The binder covers a largely helical surface of a FLYWCH-type domain-containing protein from Obtectomera, with hydrophobic side chains in the middle and a polar strand-and-loop edge to one side. Binding effects, like the structures behind them, are computed here and are not experimental findings.

Target: MEGLQIFSKSVIAALKKEFNDKLERLLSRKKSNSAYFISRSRYEDFITEINVIKSKYNKDFEDYKMLNNYDVIETNGRRKLVKPKDDSSSNVKFYVATDELFGVLHTMHILFNHANKDVMDSEIKTKYCNVSKEVIKLYLSCLKFMLSRNGERLLKLGDFTFTRRFSQGTRCNWVCYTHNEHGCQATAYTEHNDLLYANNEHNHPPTEFFV

Starting binder, a 94-residue minibinder: SEEEKEENNEEEKEILLETIDKMIEYLKEKGASKEKISNLENIYKMVIKDEEDIDEKLNIFDMVLDYMKDDYGKLKPFLKKQSEKMAKVYRRSQ

Modelled complex:
Amino acid sequence: MEGLQIFSKSVIAALKKEFNDKLERLLSRKKSNSAYFISRSRYEDFITEINVIKSKYNKDFEDYKMLNNYDVIETNGRRKLVKPKDDSSSNVKFYVATDELFGVLHTMHILFNHANKDVMDSEIKTKYCNVSKEVIKLYLSCLKFMLSRNGERLLKLGDFTFTRRFSQGTRCNWVCYTHNEHGCQATAYTEHNDLLYANNEHNHPPTEFFV
Amino acid sequence: SEEEKEENNEEEKEILLETIDKMIEYLKEKGASKEKISNLENIYKMVIKDEEDIDEKLNIFDMVLDYMKDDYGKLKPFLKKQSEKMAKVYRRSQ
Repeated sequence: MEGLQIFSKSVIAALKKEFNDKLERLLSRKKSNSAYFISRSRYEDFITEINVIKSKYNKDFEDYKMLNNYDVIETNGRRKLVKPKDDSSSNVKFYVATDELFGVLHTMHILFNHANKDVMDSEIKTKYCNVSKEVIKLYLSCLKFMLSRNGERLLKLGDFTFTRRFSQGTRCNWVCYTHNEHGCQATAYTEHNDLLYANNEHNHPPTEFFV
Repeated sequence: SEEEKEENNEEEKEILLETIDKMIEYLKEKGASKEKISNLENIYKMVIKDEEDIDEKLNIFDMVLDYMKDDYGKLKPFLKKQSEKMAKVYRRSQ
């Protein structure tokens, strides 16, 4: 059984918030001018700067350093920052702004049949130049279908783990893994691996025994 | 205005959904893998259920086009038309 692929609106918003909160914590430990993490404002600044540089008659050394790392193309009326194509590579590789990371990762995860970390990294590297395994792992840690050592089906949502209580047709009902131990009322519902609803309010701290 | 933004957002959604639906139809006709068809169906379901903003929907549009790049075939004129429609909506939203 592969991981959950489609979520209800409220669950996707919660997943996006969890991812972005984790990303902010990760970014707080990084240098602000990291090559891999480009804020929305920096992304737009790079586009403007590259366009200015291209219009210059006389370019200096710093201009050529920029052109060596960044180019701009237009797709569907929108300017996109890309890695310059300088050899026989047939693929254009895109830069992703930090505010786009969740959407790109979530969409890729669905398009590649809820791929694991290694498959996601492989597919992402063909298209994007600044999406690291670290960020992919961050995304995958937020929602995850897995098997216990006993072969039980588990759903992890954030730091909390759910076990499948009951299924009917294509719909599954999940309860917090420690439901009996703590009387936890947290529940989730899925249909065709789509998380339709989750009450992710737990009466206990996260347990790490099941990852 | 807020009403114009909402209308553009809904038009963009309609273009995206129509495009994915046609991709699915085309892949079924040509006998593509059930996995590839199912993955696009899941994107369709996501777009219906979610309220992505205009830039997010445009990113999804670009990603499904790339996903289909080896399967364009007879679909190419339609996809070009959809790209032109999407660009028009985007320019209007600016």

Binder helices 2 and 3 lie across target residues Val104 to Asn113, while helices 3 and 4 meet the edge at target Asn76 to Arg78. Each mutant is built on, and compared with, the best design so far, the incumbent.

In the models, p.Leu40Gln with p.Asn59Thr appears to compromise binding. Position 40, in helix 2, only grazes target Leu111 either way. In helix 3, Asn59 hydrogen-bonds to target Arg78, Lys80 and Glu100, whereas threonine keeps only Glu100, perhaps for lack of reach. The binder also shifts.

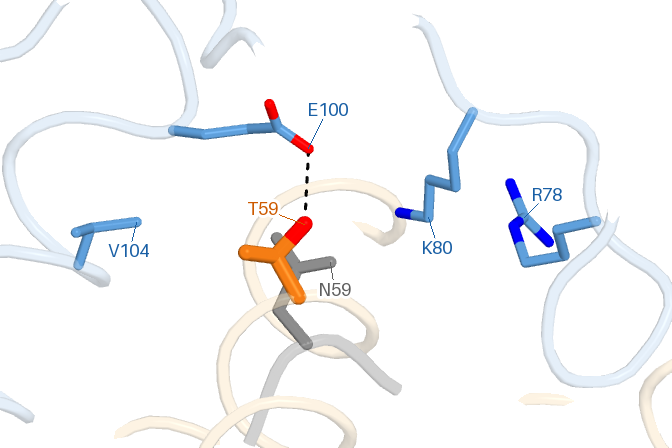
Position 59 in p.Asn59Thr, with the old side chain gray, the new one orange, and target Arg78, Lys80 and Glu100 blue. Dashes in these pictures mark polar contacts in a single prediction; the discussion ignores those that don't recur across predictions.

The pair p.Glu35Asp and p.Tyr90Pro is expected to weaken the complex. The shorter acid in helix 2 gives up a hydrogen bond to target Asn113. Proline, a poor fit for helices, loses the tyrosine's packing from helix 4 against target Gly77 and Arg78, and helix 3 loses bonds to Arg78 as the binder moves.

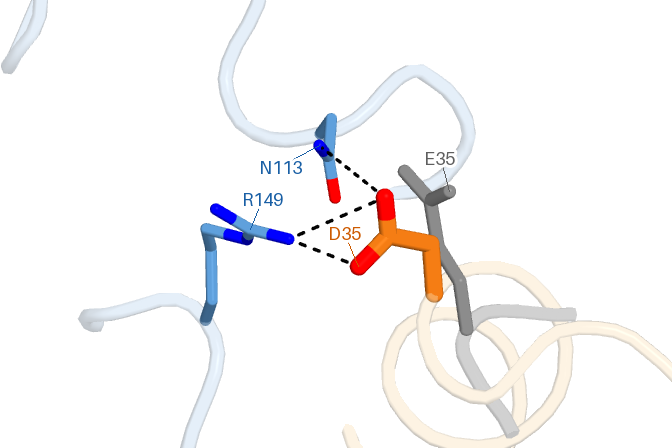
The p.Glu35Asp site with target Asn113 and Arg149.

Taken together, p.Ile43Met and p.Ala87His appear to disfavor binding strongly in the prediction. Ile43 in helix 2 sits against target Thr107, Ile110 and Leu111, and Ala87 in helix 4 against target Asn76. The mutant cannot be placed reliably, so its contacts are unknown.

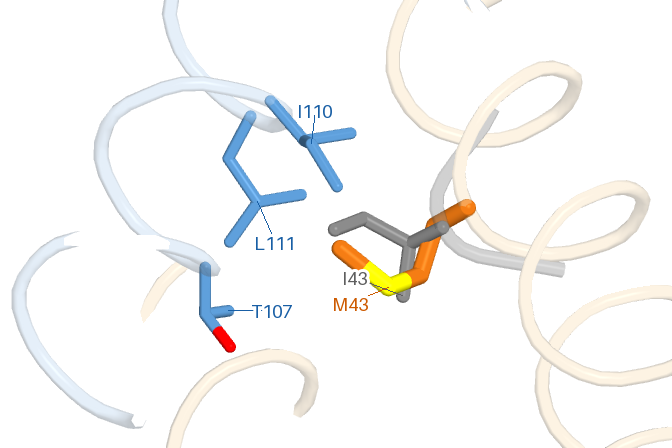
The p.Ile43Met site with target Thr107, Ile110 and Leu111.

With p.Phe61Gln and p.Tyr90Trp, predicted affinity falls sharply. Phe61 in helix 3 and Tyr90 both rest on the target's Asn76–Arg78 edge. One ring is removed and the other enlarged, and either change could explain why no convincing arrangement emerges.

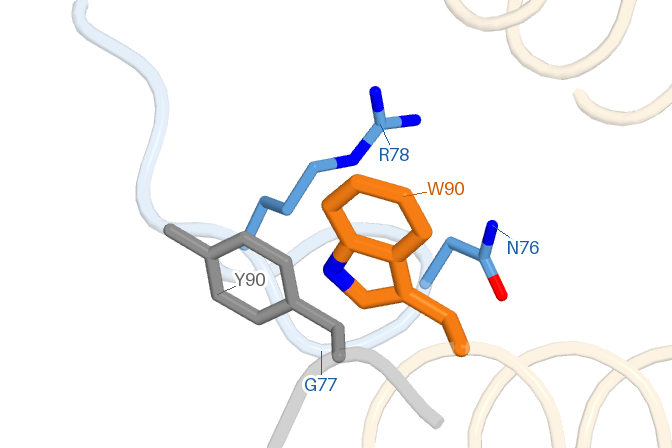
The p.Tyr90Trp site with target Asn76, Gly77 and Arg78.

As modelled, p.Ile43Thr with p.Lys69Met appears to compromise binding severely, leaving the binder's position uncertain. Lys69 in helix 3 has no lasting target contact, so suspicion falls on position 43. Its hydrophobic patch may want isoleucine's shape, which neither small, polar threonine nor flexible methionine supplies.

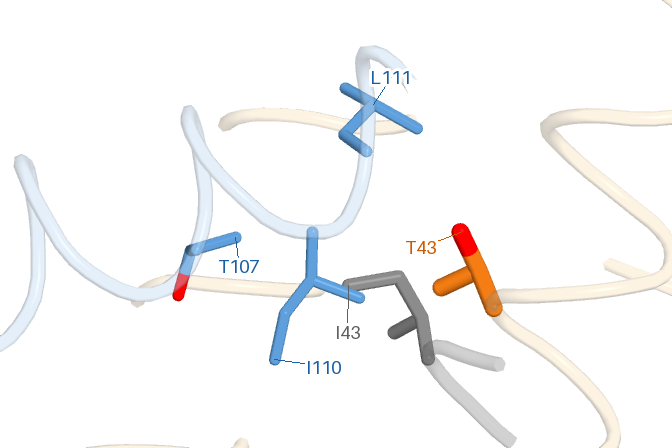
The p.Ile43Thr site with target Thr107, Ile110 and Leu111.

The combination of p.Lys5Glu and p.Met46Lys is expected to weaken the complex greatly, and it yields no trustworthy placement. Lys5 in helix 1 does not engage the target, and Met46 in helix 2 only brushes target His106, Thr107 and Ile110. A charge beside that patch may be costly, though such light contacts cannot establish it.

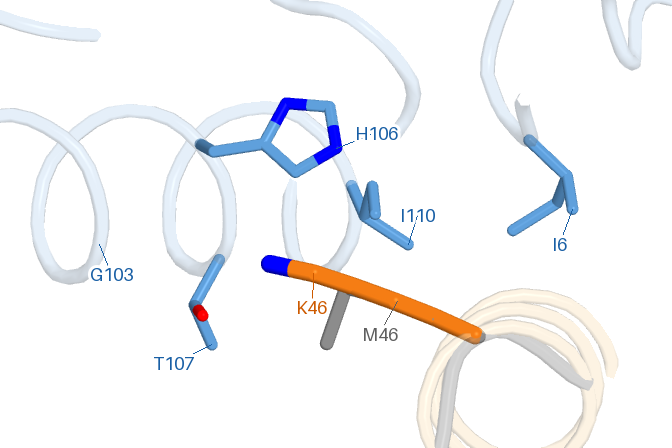
The p.Met46Lys variant laid onto the earlier design's pose, with target His106, Thr107 and Ile110.

Taken together, p.Lys45Glu and p.Ala87Ile appear to be binding-neutral in the prediction. Position 45 in helix 2 loses a glancing contact with target Ile6. Isoleucine at 87 keeps target Asn76 and adds Gly77, so there is room for more than alanine. The starting design remains the incumbent.

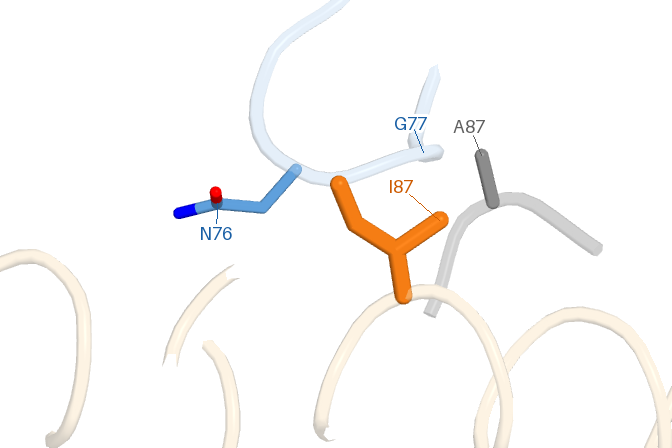
The p.Ala87Ile site with target Asn76 and Gly77.

With p.Leu58Ile and p.Ser83Asp, predicted affinity falls. Leu58 in helix 3 touches target Asn76 and Arg78, but isoleucine keeps only Arg78, and the backbone of binder Asp55 loses its bond to that arginine. These losses seem to outweigh a new hydrogen bond from Asp83, in helix 4, to target Asn76.

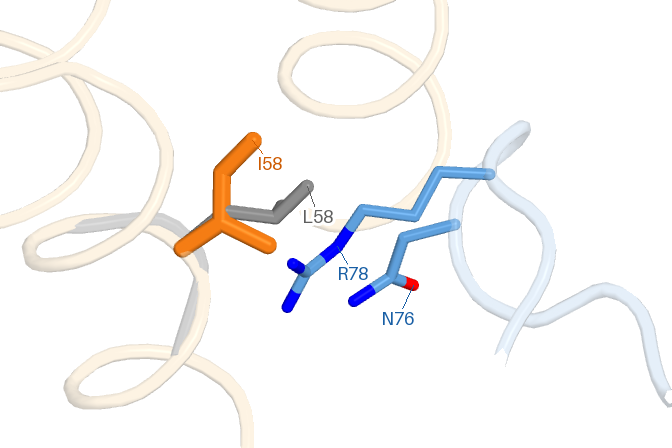
The p.Leu58Ile site with target Asn76 and Arg78.

In the models, p.Asn42Phe with p.Ala87Asn appears to compromise binding badly. Position 42 in helix 2 trades target Ile6 for Gln5, Ile110 and His114, while Asn87 bonds to the backbone of target Asn76 and touches Gly77. Binder Asp55 and Asn59 both lose hydrogen bonds to target Arg78, which may matter more than the added contacts.

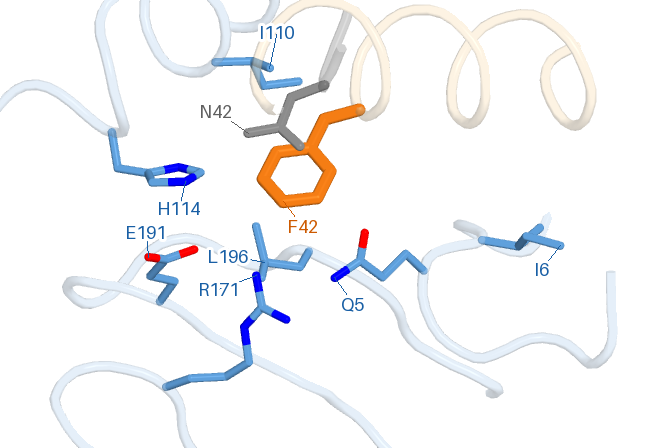
The p.Asn42Phe site with target Gln5, Ile6, Ile110 and His114.

The pair p.Asp66Tyr and p.Tyr90Leu is expected to weaken the complex greatly. Asp66 in helix 3 forms a salt bridge with target Lys127 that tyrosine cannot make, and leucine lacks the flat ring that lies on target Gly77 and Arg78. Without a dependable model of the complex, the two effects cannot be separated.

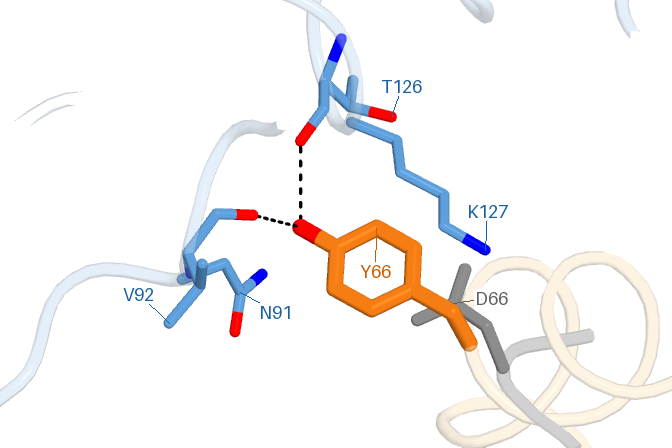
The p.Asp66Tyr site with target Thr126 and Lys127.

Taken together, p.Asn42Glu and p.Glu51Asp appear to favor binding in the prediction. Glu42 leaves target Ile6 to lie against Ile110 and hydrogen-bond to His114, which plausibly suits a long side chain with a polar tip. Asp51, in the loop after helix 2, loses the salt bridge to target Lys9. Nearby, binder Asp55 switches from target Arg78 to Lys16, replacing binder Glu56, and binder Asp53 meets target Ala13 and Lys16. This mutant becomes the incumbent.

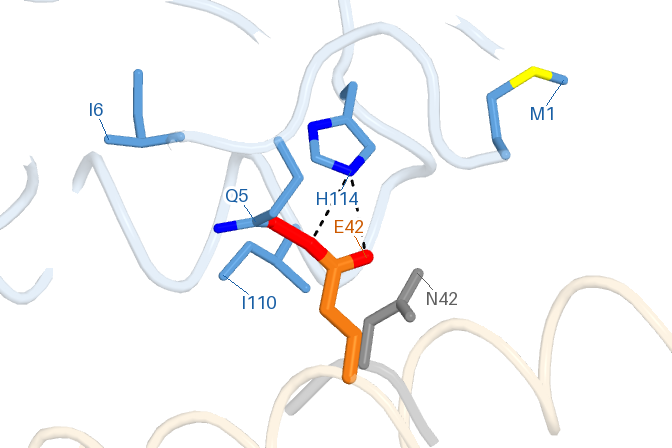
The p.Asn42Glu site with target Ile6, Ile110 and His114.

With p.Phe61Ile and p.Ala87Leu, predicted affinity falls steeply, and the binder finds no clear position. Both original residues touch target Asn76. Since isoleucine is tolerated at 87, bulk alone seems an unlikely cause, and leucine's shape or the loss of the Phe61 ring may be responsible.

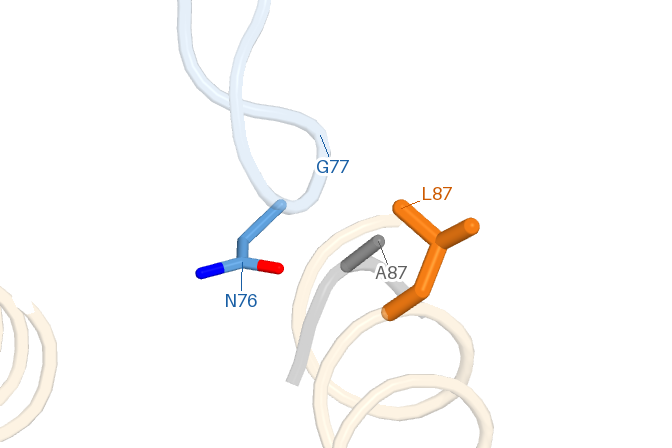
The p.Ala87Leu site with target Asn76 and Gly77.

As modelled, p.Asn39Asp with p.Tyr90Ala appears to compromise binding severely. Asn39 in helix 2 hydrogen-bonds to the backbone of target Leu111, probably as a donor, a role aspartate cannot fill. That bond disappears, Ala90 reaches target Gly77 but no longer Arg78, and the binder shifts.

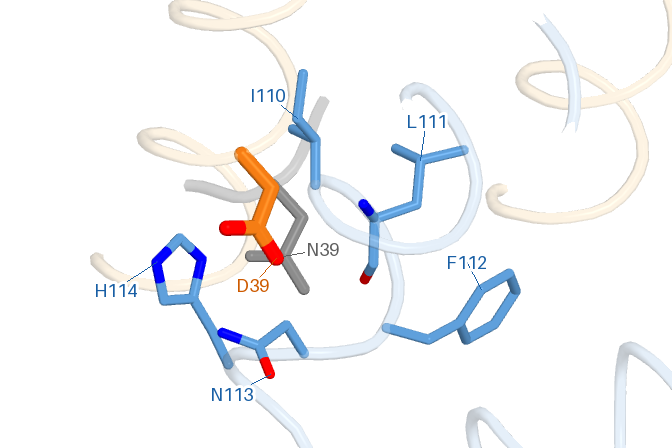
The p.Asn39Asp site with target Ile110, Leu111 and Asn113.

The combination of p.Glu35Gln and p.Asp62Glu is expected to strengthen the complex. Gln35 retains the packing and hydrogen bond with target Asn113. In helix 3, the longer Glu62 keeps the bond to target Asn76 and the salt bridge to Arg78 while adding a bond to Thr75. Binder Asp55 also returns from target Lys16 to Arg78. The extra reach is a plausible cause, though neither substitution is tested alone. Both join the incumbent.

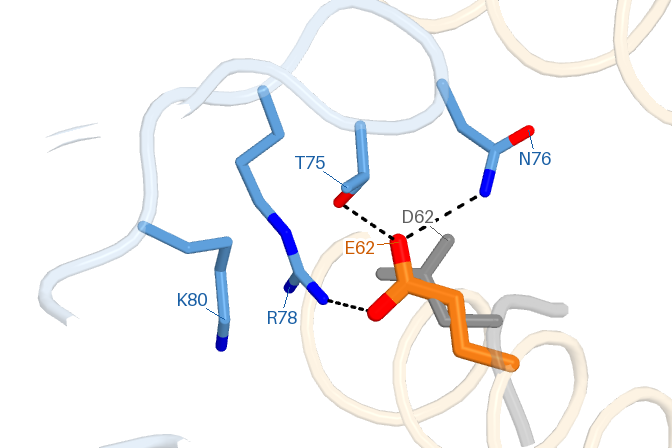
The p.Asp62Glu site with target Thr75, Asn76 and Arg78.

Taken together, p.Glu62Arg and p.Arg91Trp appear to disfavor binding strongly in the prediction, and no reliable complex results. The first puts a positive charge where an acid pairs with target Arg78. The second removes the charge through which helix 4 pairs with target Glu74 in the incumbent.

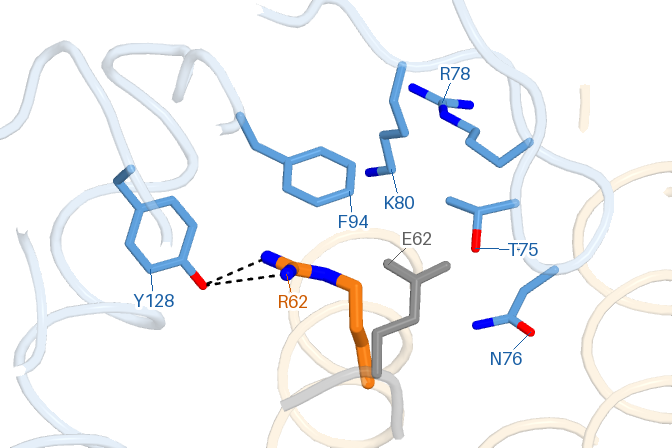
The p.Glu62Arg site with target Thr75, Asn76 and Arg78.

With p.Asp51Glu and p.Ser83Arg, predicted affinity stays about where it was. In the current incumbent, Asp51 does reach target Lys9, and Ser83 hydrogen-bonds to target Asn76. Arginine preserves that bond, while glutamate drops the salt bridge and binder Leu58 slips off Asn76, apparently at little cost. Neither substitution is kept.

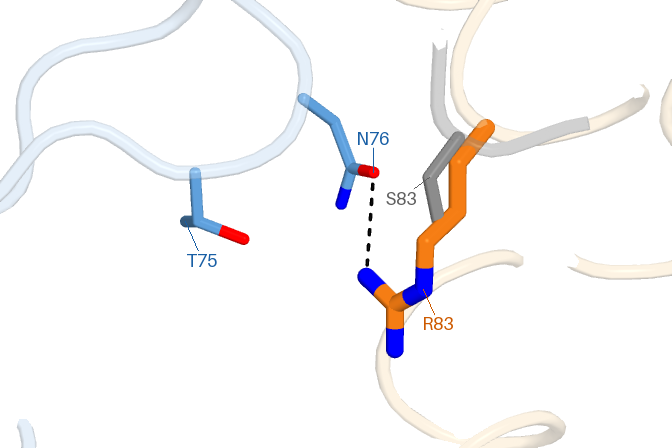
The p.Ser83Arg site with target Thr75 and Asn76.

In the models, p.Glu42Met with p.Asp51Phe appears to compromise binding. Methionine still touches target Ile110 but loses the bond to His114, and Phe51 exchanges target Lys9 for Phe102 and Gly103. Along helix 2, Gln35 releases target Asn113 and Asn39 changes partners. Greasy contacts seem not to repay the lost polar ones.

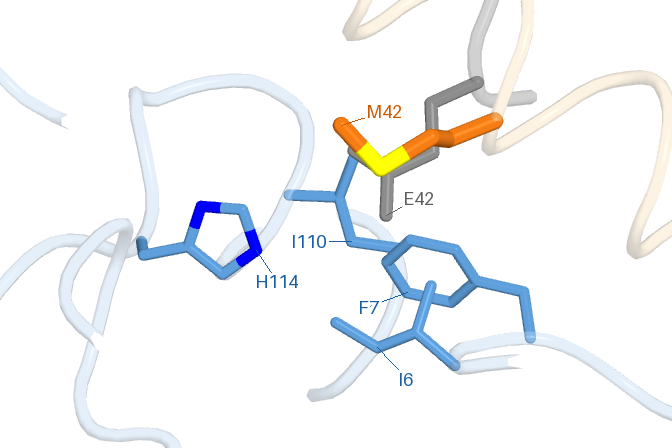
The p.Glu42Met site with target Ile110 and His114.

The best design carries p.Glu35Gln, p.Asn42Glu, p.Glu51Asp and p.Asp62Glu. It is predicted to bind far better than the start, through a confidently modelled interface.

Final binder: SEEEKEENNEEEKEILLETIDKMIEYLKEKGASKQKISNLEEIYKMVIKDDEDIDEKLNIFEMVLDYMKDDYGKLKPFLKKQSEKMAKVYRRSQ

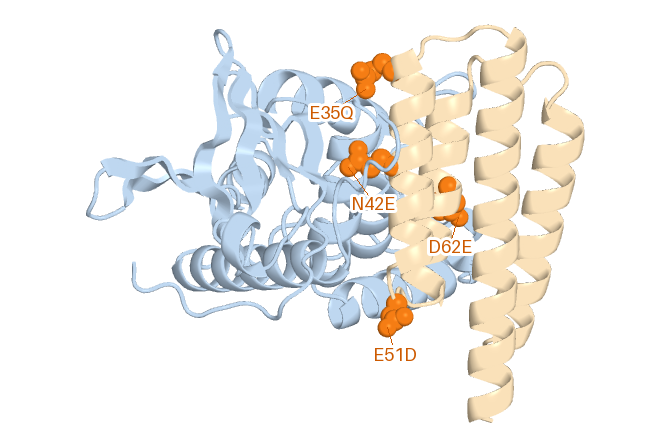
The final complex, with the target pale blue, the binder pale orange and the side chains that differ from the start as orange spheres.

Because substitutions come in pairs, the preferences of single positions remain inferences. The predictions favor a hydrophobic center, with binder Ile43, Met63 and Tyr67 covering the target's Val104–Phe112 stretch, and Met46 left uncharged. Beside it, they favor amides at binder positions 35 and 39 for target Asn113 and the Leu111 backbone, and glutamate at 42 for target His114.

At the target's Thr75–Arg78 edge, they favor binder Glu62, Asp55 and Asn59 for polar bonds, with Leu58, Phe61 and Tyr90 for packing. Binder Asp66 and Arg91 supply opposite charges for target Lys127 and Glu74. Binder positions 51, 83 and 87 accept some alternatives. The changes to avoid, by these predictions, are replacing Ile43 or either of those aromatic rings, putting a hydrophobic residue at 42 or a positive charge at 62, and gaining contacts elsewhere at the expense of target Arg78.